Binding the epsilon subunit of DNA polymerase III

A glutamate stands on one of the target's helices, a charged side chain among mostly nonpolar neighbors, at the site covered by a 91-residue helical minibinder. The target is the epsilon subunit of DNA polymerase III from Alphaproteobacteria, the proofreading part of that enzyme. All structures and binding effects described here are computed, and none is measured.

Target sequence: MTRQPTRQIVIDTETTGVDIRADRVAEIGAVELYDMLPTGRTFHAYVNPGVPMPADATAVHGITDAMLAGAASFADTAAGLLDFIGNAPLVAHNASFDVGILNAELTRAGMPVLANHVIDTLAMARTKHPGSPASLDALCRRYGISTAARTTHGALIDAQLLAEVYVELVGRQVGLELAFSERTTEIGALPVRLVALPGRLTTEELAAHAAMMIELREKRI

Starting binder: ESIEELKEELLKLMIEIFAEGKASQEKLNKAAKIGSKLIKKGVNDWWFKFHARRLKNFLEKVLEKVPDEKLSEENKKVYKEFIKEAKKLKR

Predicted structure:
């Protein structure tokens, strides 16, 4: 049984402020994951928001008007961003903000809003560690992920940190049993739809089960 | 082999090992050898450090938990060398 890698995009934005309706995107960073492993493909752009950067925003992310003076507008950046994202699930920390502000920009640019499945790592963190601080920085401290190279919040650096946090929040590890013993068929079909992977190593009668799932593929279906 | 070719091969092996559940001593040996070559070439970008750390942590568990008679001496040497070098990487 062959399983297709699951593509996901971890994304972060820096903005002029926190108001999805009024504030503008100034930086976009995104990291591609296949089955929770970074592929090496990334997206990074500074975006000229068309308005002055408030000083309190610069205090958070270090982006100044001078840095944005030569940057493309969001409208000119959008096609490259959408091409990079494709139909993959989007992973973001407090995702309603990043998706919301990107959708406001897409609408201003006359483009369709994002229809991708959205995974919110803030919600995941609150479920996995109830009552604990759940900011990106707190989760980095919790998981031993160094932030020493970060002096301000850059969108690509933060997307990379978020990718590391996301992998920890999911908590999937290849067990030694999977590596050195008979393999169970993953019902990789967790959610995805539908359907899933190998080996006869297990059990597999598995072949039977997997056959059903996949078989799905064969003919089905 | 170029750095880019080594990175592409490492990614393929990492996906086979960790995403597809096709781990084997042969694939772990190949991945550890590539990881050590990349460290020797001075590669230290975020992408490589991510994969190196994940491979290092897994190989540490292999050496700790897998019965010694199930691991070849050659593979143990390769795993230990990679782990040693990967511990020097900083995030």
């Amino acid at each position: 049984m062959t399983r297709q890698p699951t593509r996901q995009i971890v994304i972060d934005t820096e903005t002029t402020g926190v108001d999805i309706r009024a504030d503008r995107v100034a930086e976009i960073g995104a990291v591609e994951l296949y089955d929770m492993l970074p592929t090496g493909r990334t997206f990074h752009a500074y975006v000229n928001p068309g308005v002055p950067m408030p000083a309190d925003a610069t205090a958070v992310h270090g982006i100044t008007d001078a840095m944005l003076a030569g940057a493309a507008s969001f409208a000119d950046t959008a096609a490259g961003l959408l091409d990079f994202i494709g139909n993959a699930p989007l992973v973001a920390h407090n995702a309603s903000f990043d998706v919301g502000i990107l959708n406001a920009e897409l609408t201003r640019a006359g483009m369709p809003v994002l229809a991708n499945h959205v995974i919110d790592t803030l919600a995941m963190a609150r479920t996995k560690h109830p009552g604990s601080p759940a900011s990106l920085d707190a989760l980095c401290r919790r998981y031993g992920i160094s932030t020493a190279a970060r002096t301000t919040h850059g969108a690509l650096i933060d997307a990379q940190l978020l990718a590391e946090v996301y992998v920890e929040l999911v908590g999937r590890q290849v067990g030694l049993e999977l590596a050195f013993s008979e393999r169970t068929t993953e019902i990789g079909a967790l959610p995805v739809r539908l359907v899933a992977l190998p080996g006869r190593l297990t059990t597999e009668e598995l072949a039977a089960h997997a056959a059903m799932m996949i078989e799905l593929r064969e003919k089905r279906i | 082999e170029s750095i880019e070719e080594l990175k592409e091969e490492l990614l393929k092996l990492m996906i086979e090992i960790f995403a597809e559940g096709k781990a084997s001593q042969e694939k772990l040996n190949k991945a550890a050898k590539i990881g050590s070559k990349l460290i020797k070439k001075g590669v230290n970008d975020w992408w490589f450090k991510f994969h190196a750390r994940r491979l290092k942590n897994f190989l540490e568990k292999v050496l700790e938990k897998v019965p010694d008679e199930k691991l070849s001496e050659e593979n143990k040497k390769v795993y230990k060398e990679f782990i040693k070098e990967a511990k020097k990487l900083k995030r």

That glutamate is the target's Glu164. The binder's third helix lies across it and the target loop from Asp35 to Gly40, presenting Trp46, Trp47, Phe50 and His51. The first helix meets the same loop, while the second reaches the target's Phe180. Each variant is made from, and compared with, the best design so far, which we call the parent.

Should the W46L variant bind the target worse than the parent? Yes, it is predicted to be far worse. The binder's Trp46 rests against the target's Val31, Pro38, Gln160, Ala163 and Glu164, and hydrogen-bonds to Glu164. Leucine reaches only Ile157 and Gln160. The binder moves, and new contacts from its Phe50 and Arg53 do not compensate. The likely reason is that leucine has neither the broad ring to cover this patch nor an NH to offer the glutamate.

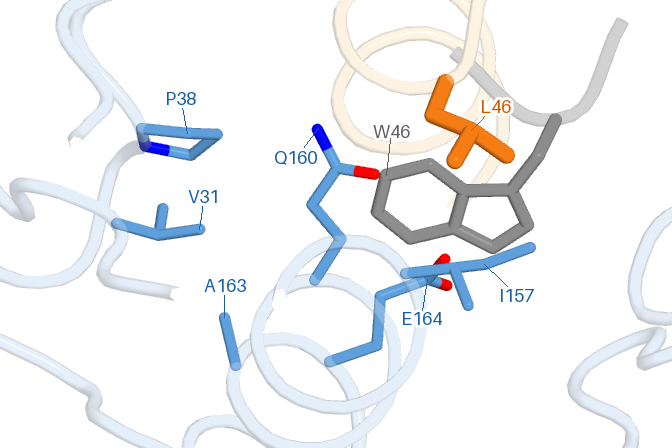
W46L, with the old side chain in gray, the new one in orange, and target residues including Pro38, Ile157 and Glu164 in blue. Here and below, any dashes link polar atoms that lie close in one sampled model; the text goes by what most predictions agree on, which may be fewer bonds.

Does the I15W variant bind less well than the parent? Yes, less well, by prediction. Ile15, in the binder's first helix, lies against the target's Tyr34. Tryptophan instead meets Pro5 and Leu37 and hydrogen-bonds to Asp35. The binder resettles, its Leu11 leaving the target's Thr39 and its Arg53 trading a salt bridge with Glu164 for a backbone hydrogen bond to Tyr143. The larger ring may fit only by disturbing the rest of the interface.

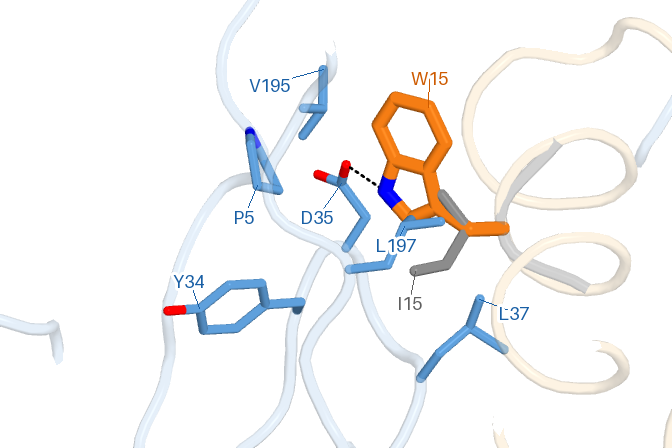
I15W near the target's Pro5, Tyr34, Asp35 and Leu37, with the old binder laid onto the new pose.

Is the pair M14L and Q25R bad news for binding? Yes, the prediction is bad news. Binder position 14 only grazes the target's Leu37 with either side chain. In the second helix, Gln25 lies against the target's Phe180, whereas arginine forms a salt bridge and a backbone hydrogen bond with Glu182. An exposed charge pair may be poor payment for cover on an aromatic ring, though we cannot separate the edits.

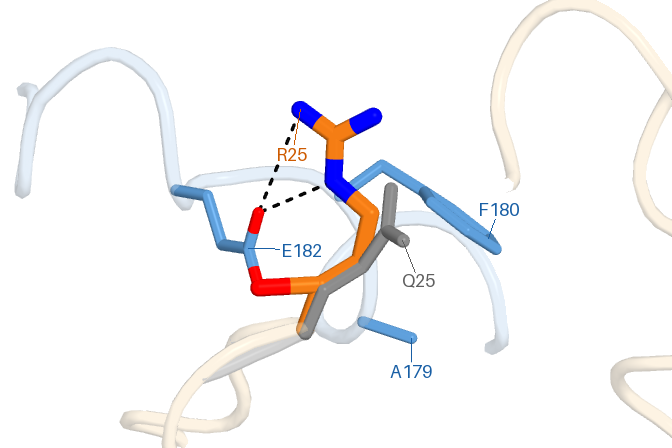
Q25R near the target's Ala179, Phe180 and Glu182, with the old binder laid onto the new pose.

True or false: W46F with R91I would favor binding, relative to the parent. False; the pair is predicted to disfavor it. Phenylalanine keeps contact with the target's Pro38, Gln160 and Glu164, but misses Val31 and Ala163 and cannot donate the hydrogen bond. At the binder's C-terminus, Arg91 lies along the target's Ile145 and Ser146 and pairs with Glu164, while isoleucine finds no lasting partner. Both edits take a polar partner from the glutamate, and either could contribute.

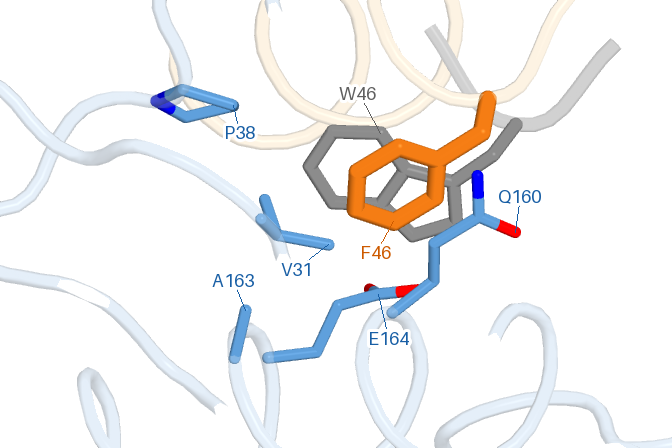
W46F among the target's Val31, Pro38, Gln160, Ala163 and Glu164.

Is the variant with M14R and A19V expected to keep, gain or lose binding? It is likely to lose binding. The binder's Arg14 leans on the target's Leu37 more than methionine does. Val19, like alanine, touches the target's Asp35 and hydrogen-bonds through its backbone to Arg3. These contacts do not explain the loss. A charge beside leucine or a branched residue in a helix could each carry a cost.

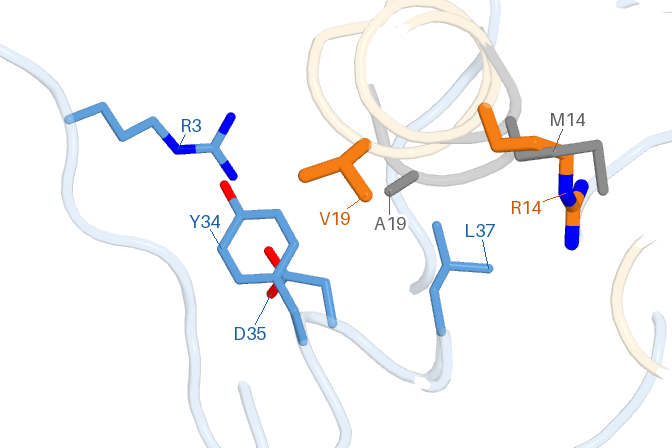
A19V and M14R beside the target's Arg3, Tyr34, Asp35 and Leu37.

Should W46S with R54Y bind worse than the parent? Yes, far worse in the prediction. No reliable bound arrangement emerges, so there are no new contacts to read. Serine removes the binder's large ring at position 46, and tyrosine replaces Arg54, which hydrogen-bonds to the backbone of the target's Met36. The leucine variant makes the missing tryptophan a suspect, but tyrosine may add to the damage.

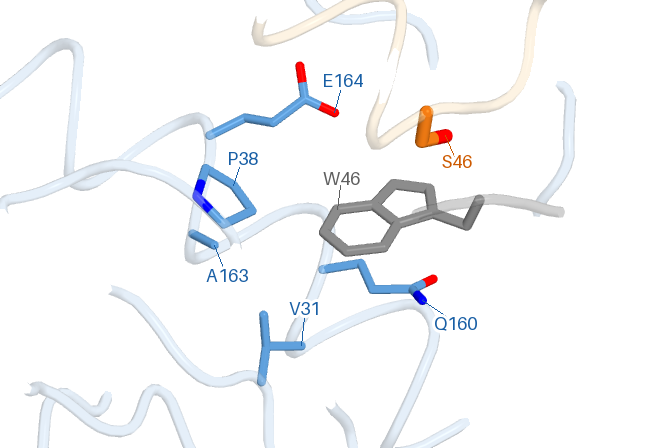
W46S with the target's Val31, Pro38, Gln160, Ala163 and Glu164.

Does the variant with A23V and R54K bind less well than the parent? No, it is predicted to bind better. Position 23, in the loop after the binder's first helix, touches the target's Ala179 before and after, and valine offers it more nonpolar surface. Lys54 gives up arginine's hydrogen bond to the target's Met36 and lies against Leu37 as the binder adjusts. Better nonpolar contact is a plausible reason, although neither edit can take the credit alone. Both are carried forward in the new parent.

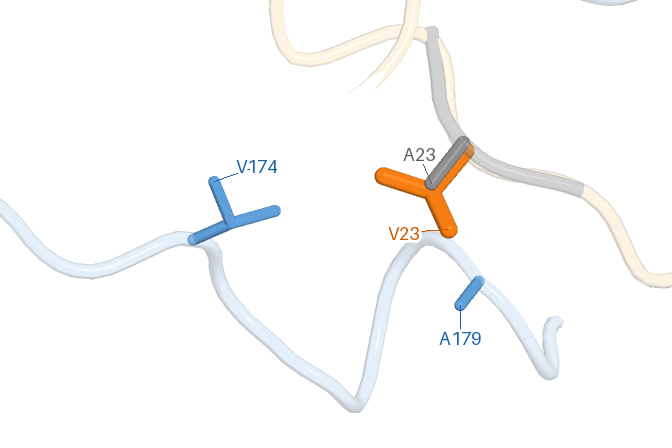
A23V near the target's Val174 and Ala179, with the old binder laid onto the new pose.

Is A19G bad news for binding? No, it is predicted to be good news. Glycine, late in the binder's first helix, loses alanine's contact with the target's Asp35 but keeps the backbone hydrogen bond to Arg3. Glycine usually costs helix stability, so perhaps removing the methyl group lets the binder settle more comfortably here. That would fit the poorer variant containing Val19, though it also carried another edit. Gly19 joins Val23 and Lys54 in the parent.

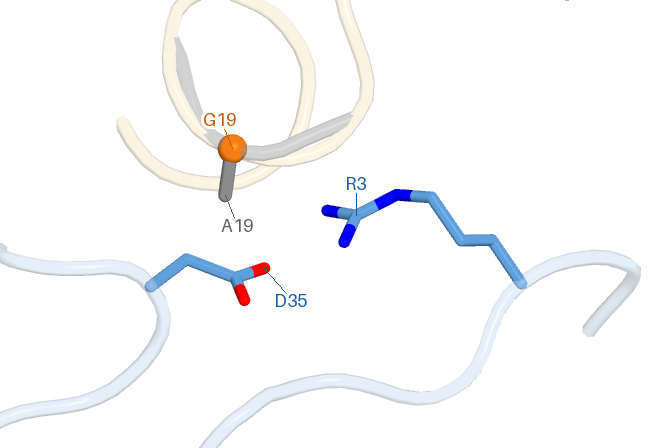
A19G beside the target's Arg3 and Asp35, with the old binder laid onto the new pose.

True or false: G21M would favor binding. False; predicted binding is about unchanged. The binder's loop residue Gly21 has no stable contact, and methionine only brushes the target's Arg172, Val174 and Leu178. Meanwhile the binder's Arg53 loses its salt bridge with Glu164. These changes may cancel, or both may be minor. The parent stays.

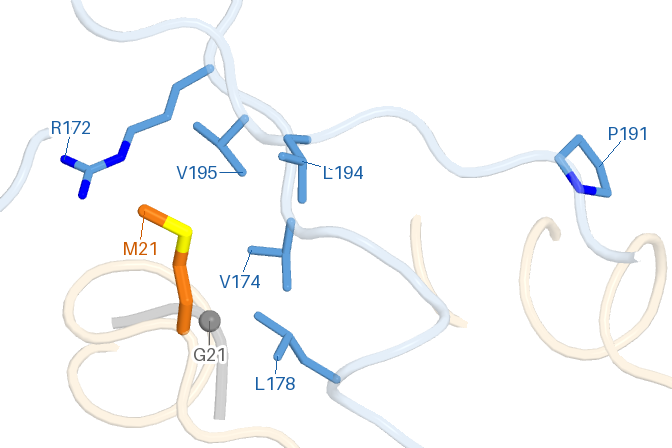
G21M near the target's Arg172, Val174 and Leu178.

Is R91N expected to keep, gain or lose binding? It is likely to keep it. In this parent, the binder's Arg91 hydrogen-bonds to the backbone of the target's Gly144, lies along Ile145 and Ser146, and pairs with Glu164. Asparagine meets only Ser146, with a hydrogen bond. The terminal salt bridge therefore looks dispensable, perhaps because a mobile chain end gains little from being pinned down.

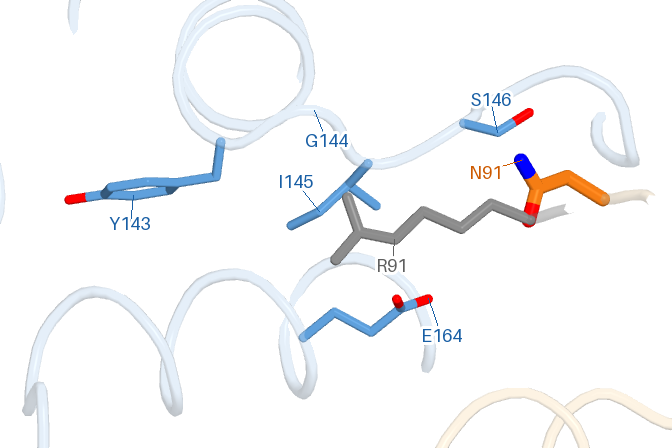
R91N near the target's Gly144, Ile145, Ser146 and Glu164.

Should F18I with W46H bind worse than the parent? Yes, it is predicted to be far worse. Binder position 18 touches the target's Val174 with either side chain. His46 keeps a hydrogen bond to Glu164 and contact with Gln160, but no longer covers Val31, Pro38 or Ala163, and the binder's Lys54 slips off Leu37. The hydrogen bond alone seems unable to stand in for tryptophan's breadth, although Ile18 may share the cost.

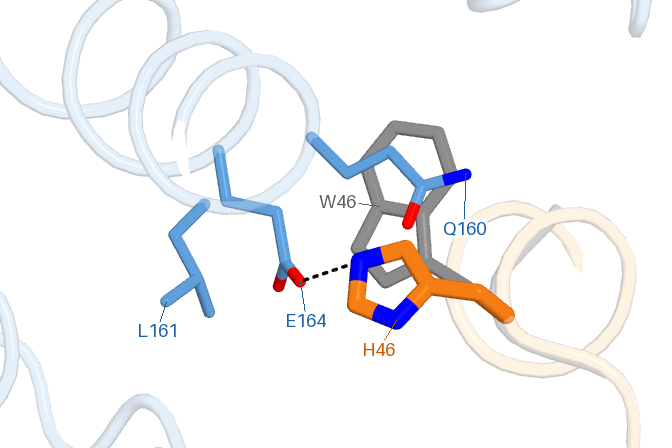
W46H near the target's Gln160, Leu161 and Glu164, with the old binder laid onto the new pose.

Does the F58M variant bind less well than the parent? No, about as well, by prediction. Phe58, in the binder's third helix, sits against the target's Val174 and Leu176, and methionine reaches both. This aliphatic patch appears content with a sizeable nonpolar side chain, aromatic or not. The parent keeps Phe58.

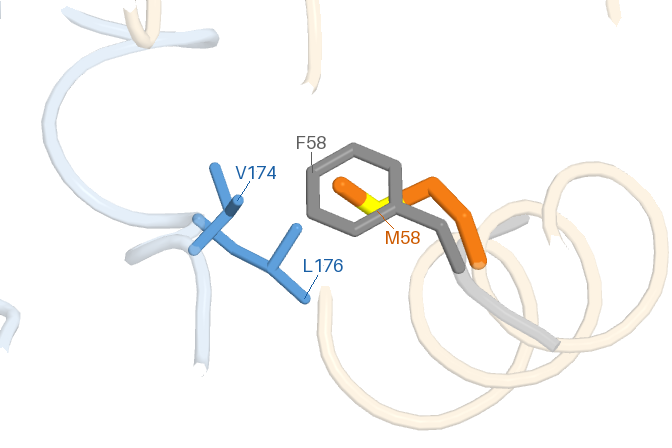
F58M against the target's Val174 and Leu176.

Is K61S bad news for binding? It is predicted to be neither good nor bad. In the present parent, Lys61 of the binder's third helix only skims the target's Leu176, and serine does the same. Lysine's length and charge apparently contribute little here.

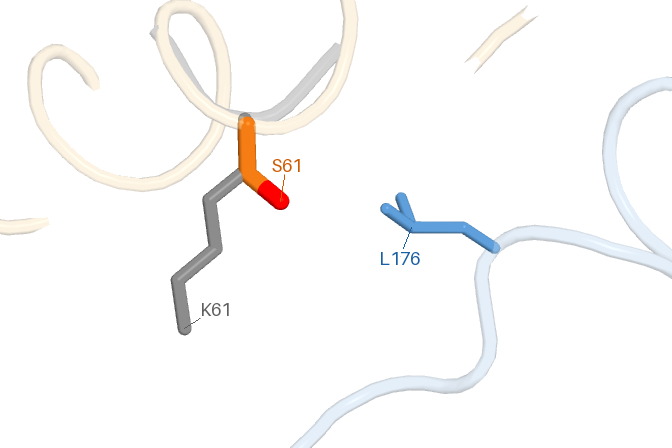
K61S beside the target's Leu176.

True or false: E20K would favor binding. False; the computed binding stays about level. Glu20, near the end of the binder's first helix, has only a glancing contact with the target's Arg3, while lysine forms a salt bridge with Asp35. The new pair brings no clear benefit, possibly because water competes well for charges at the rim of an interface.

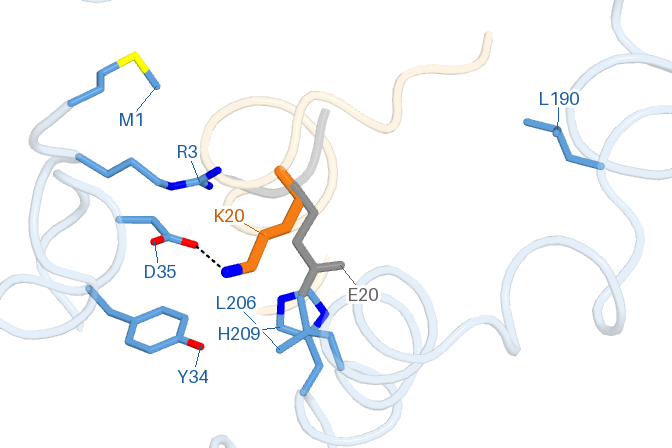
E20K near the target's Arg3, Tyr34 and Asp35.

Is D45S expected to keep, gain or lose binding? It is likely to keep it. Position 45 lies in the loop just before the binder's third helix, and neither aspartate nor serine holds a contact with the target. Being next to Trp46 in sequence does not put a side chain in the interface.

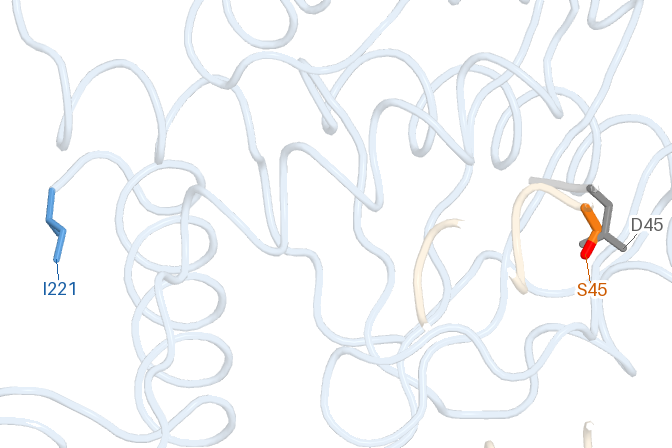
D45S with the target's Ile221.

Should E4S with K61E bind worse than the parent? No, the prediction is about the same. Position 4, early in the binder's first helix, stays clear of the target. Glu61 rests against the target's Leu176 more than lysine does, but leucine offers no charge to attract or repel it. As with serine, position 61 seems tolerant.

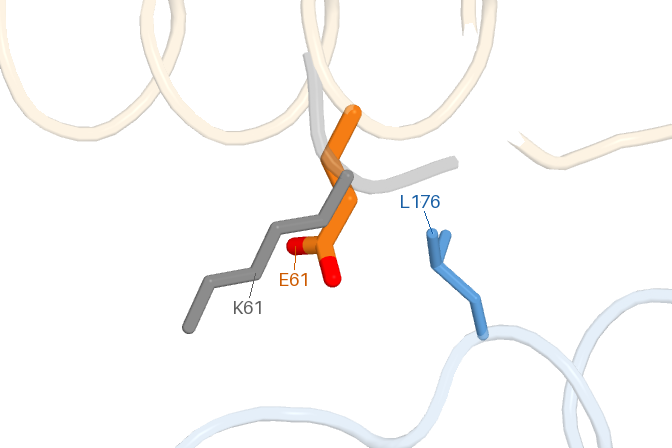
K61E beside the target's Leu176.

Does the R53Y variant bind less well than the parent? No, it is predicted to bind about as well. The binder's Arg53, in the third helix, forms a salt bridge with the target's Glu164, and tyrosine makes no persistent contact at all. This bridge also looks expendable, perhaps because the glutamate has other partners in the parent. We have not seen Arg53 and Arg91 replaced together.

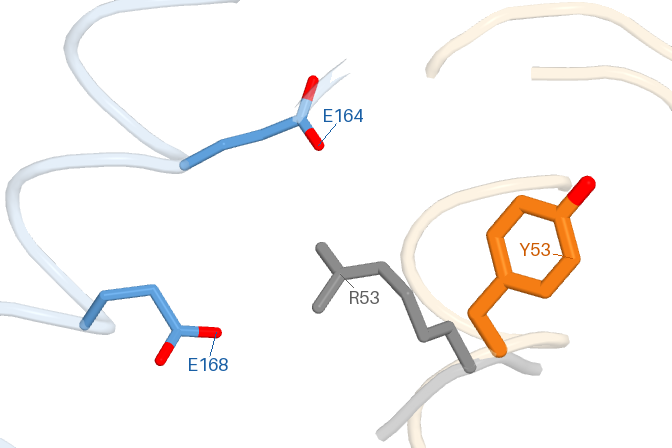
R53Y near the target's Glu164 and Glu168.

Is the pair L11Y and W46D bad news for binding? Yes, very bad news in the prediction. Leu11, in the binder's first helix, touches the target's Thr39; tyrosine extends that contact to Leu37 and Pro38 and hydrogen-bonds to the Leu37 backbone. Asp46, however, hardly reaches Gln160, abandons the rest of tryptophan's patch and brings a negative charge toward Glu164. That probably outweighs anything tyrosine adds, but the pair cannot tell us how Tyr11 would fare alone.

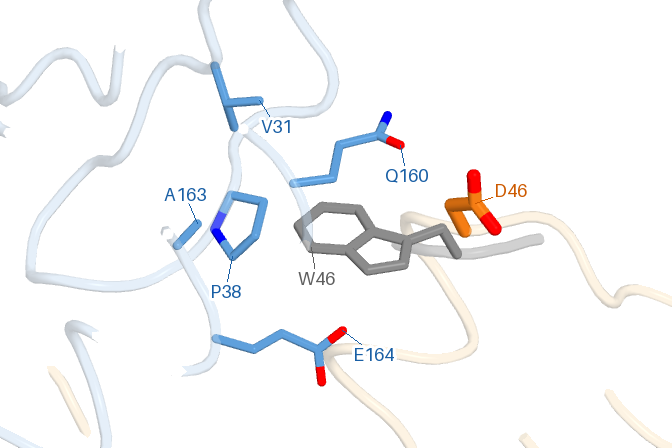
W46D with the target's Val31, Pro38, Gln160, Ala163 and Glu164.

The best design overall carries A19G, A23V and R54K. It is predicted to bind far better than the starting binder, and its modelled interface is a confident one.

Final binder: ESIEELKEELLKLMIEIFGEGKVSQEKLNKAAKIGSKLIKKGVNDWWFKFHARKLKNFLEKVLEKVPDEKLSEENKKVYKEFIKEAKKLKR

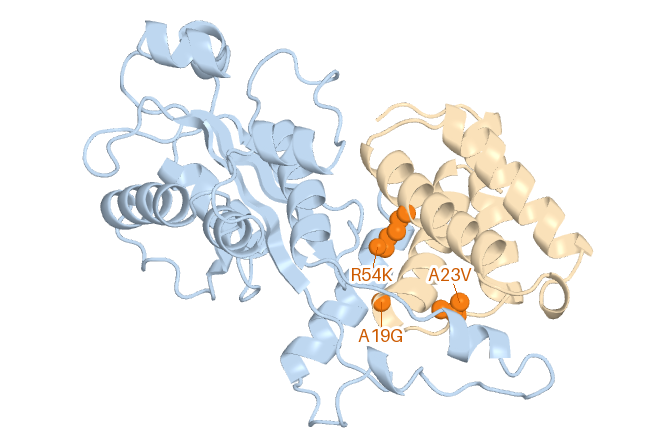
The whole final complex, with the target in pale blue, the binder in pale orange and the side chains that differ from the start as orange spheres.

What does this target want from a binder? Above all, the predictions favor tryptophan at binder position 46, spanning the target's Val31, Pro38, Gln160 and Ala163 while hydrogen-bonding to Glu164. Every variant lacking it fares worse, though only leucine is tried alone. The binder's Trp47, Phe50 and His51 surround the target's Pro38, and its Gln25, Val62, Val66 and Leu71 cover Phe180. These are features of the model that no single edit tests.

Around that core, the predictions favor glycine at binder position 19, valine at 23 together with lysine at 54, and a large nonpolar residue, phenylalanine or methionine, at 58. Binder positions 20, 21, 45, 53, 61 and 91 each accept a change without clear predicted gain or loss. The predictions argue against shrinking Trp46, putting tryptophan at 15, or counting on an extra salt bridge at the rim to improve a design.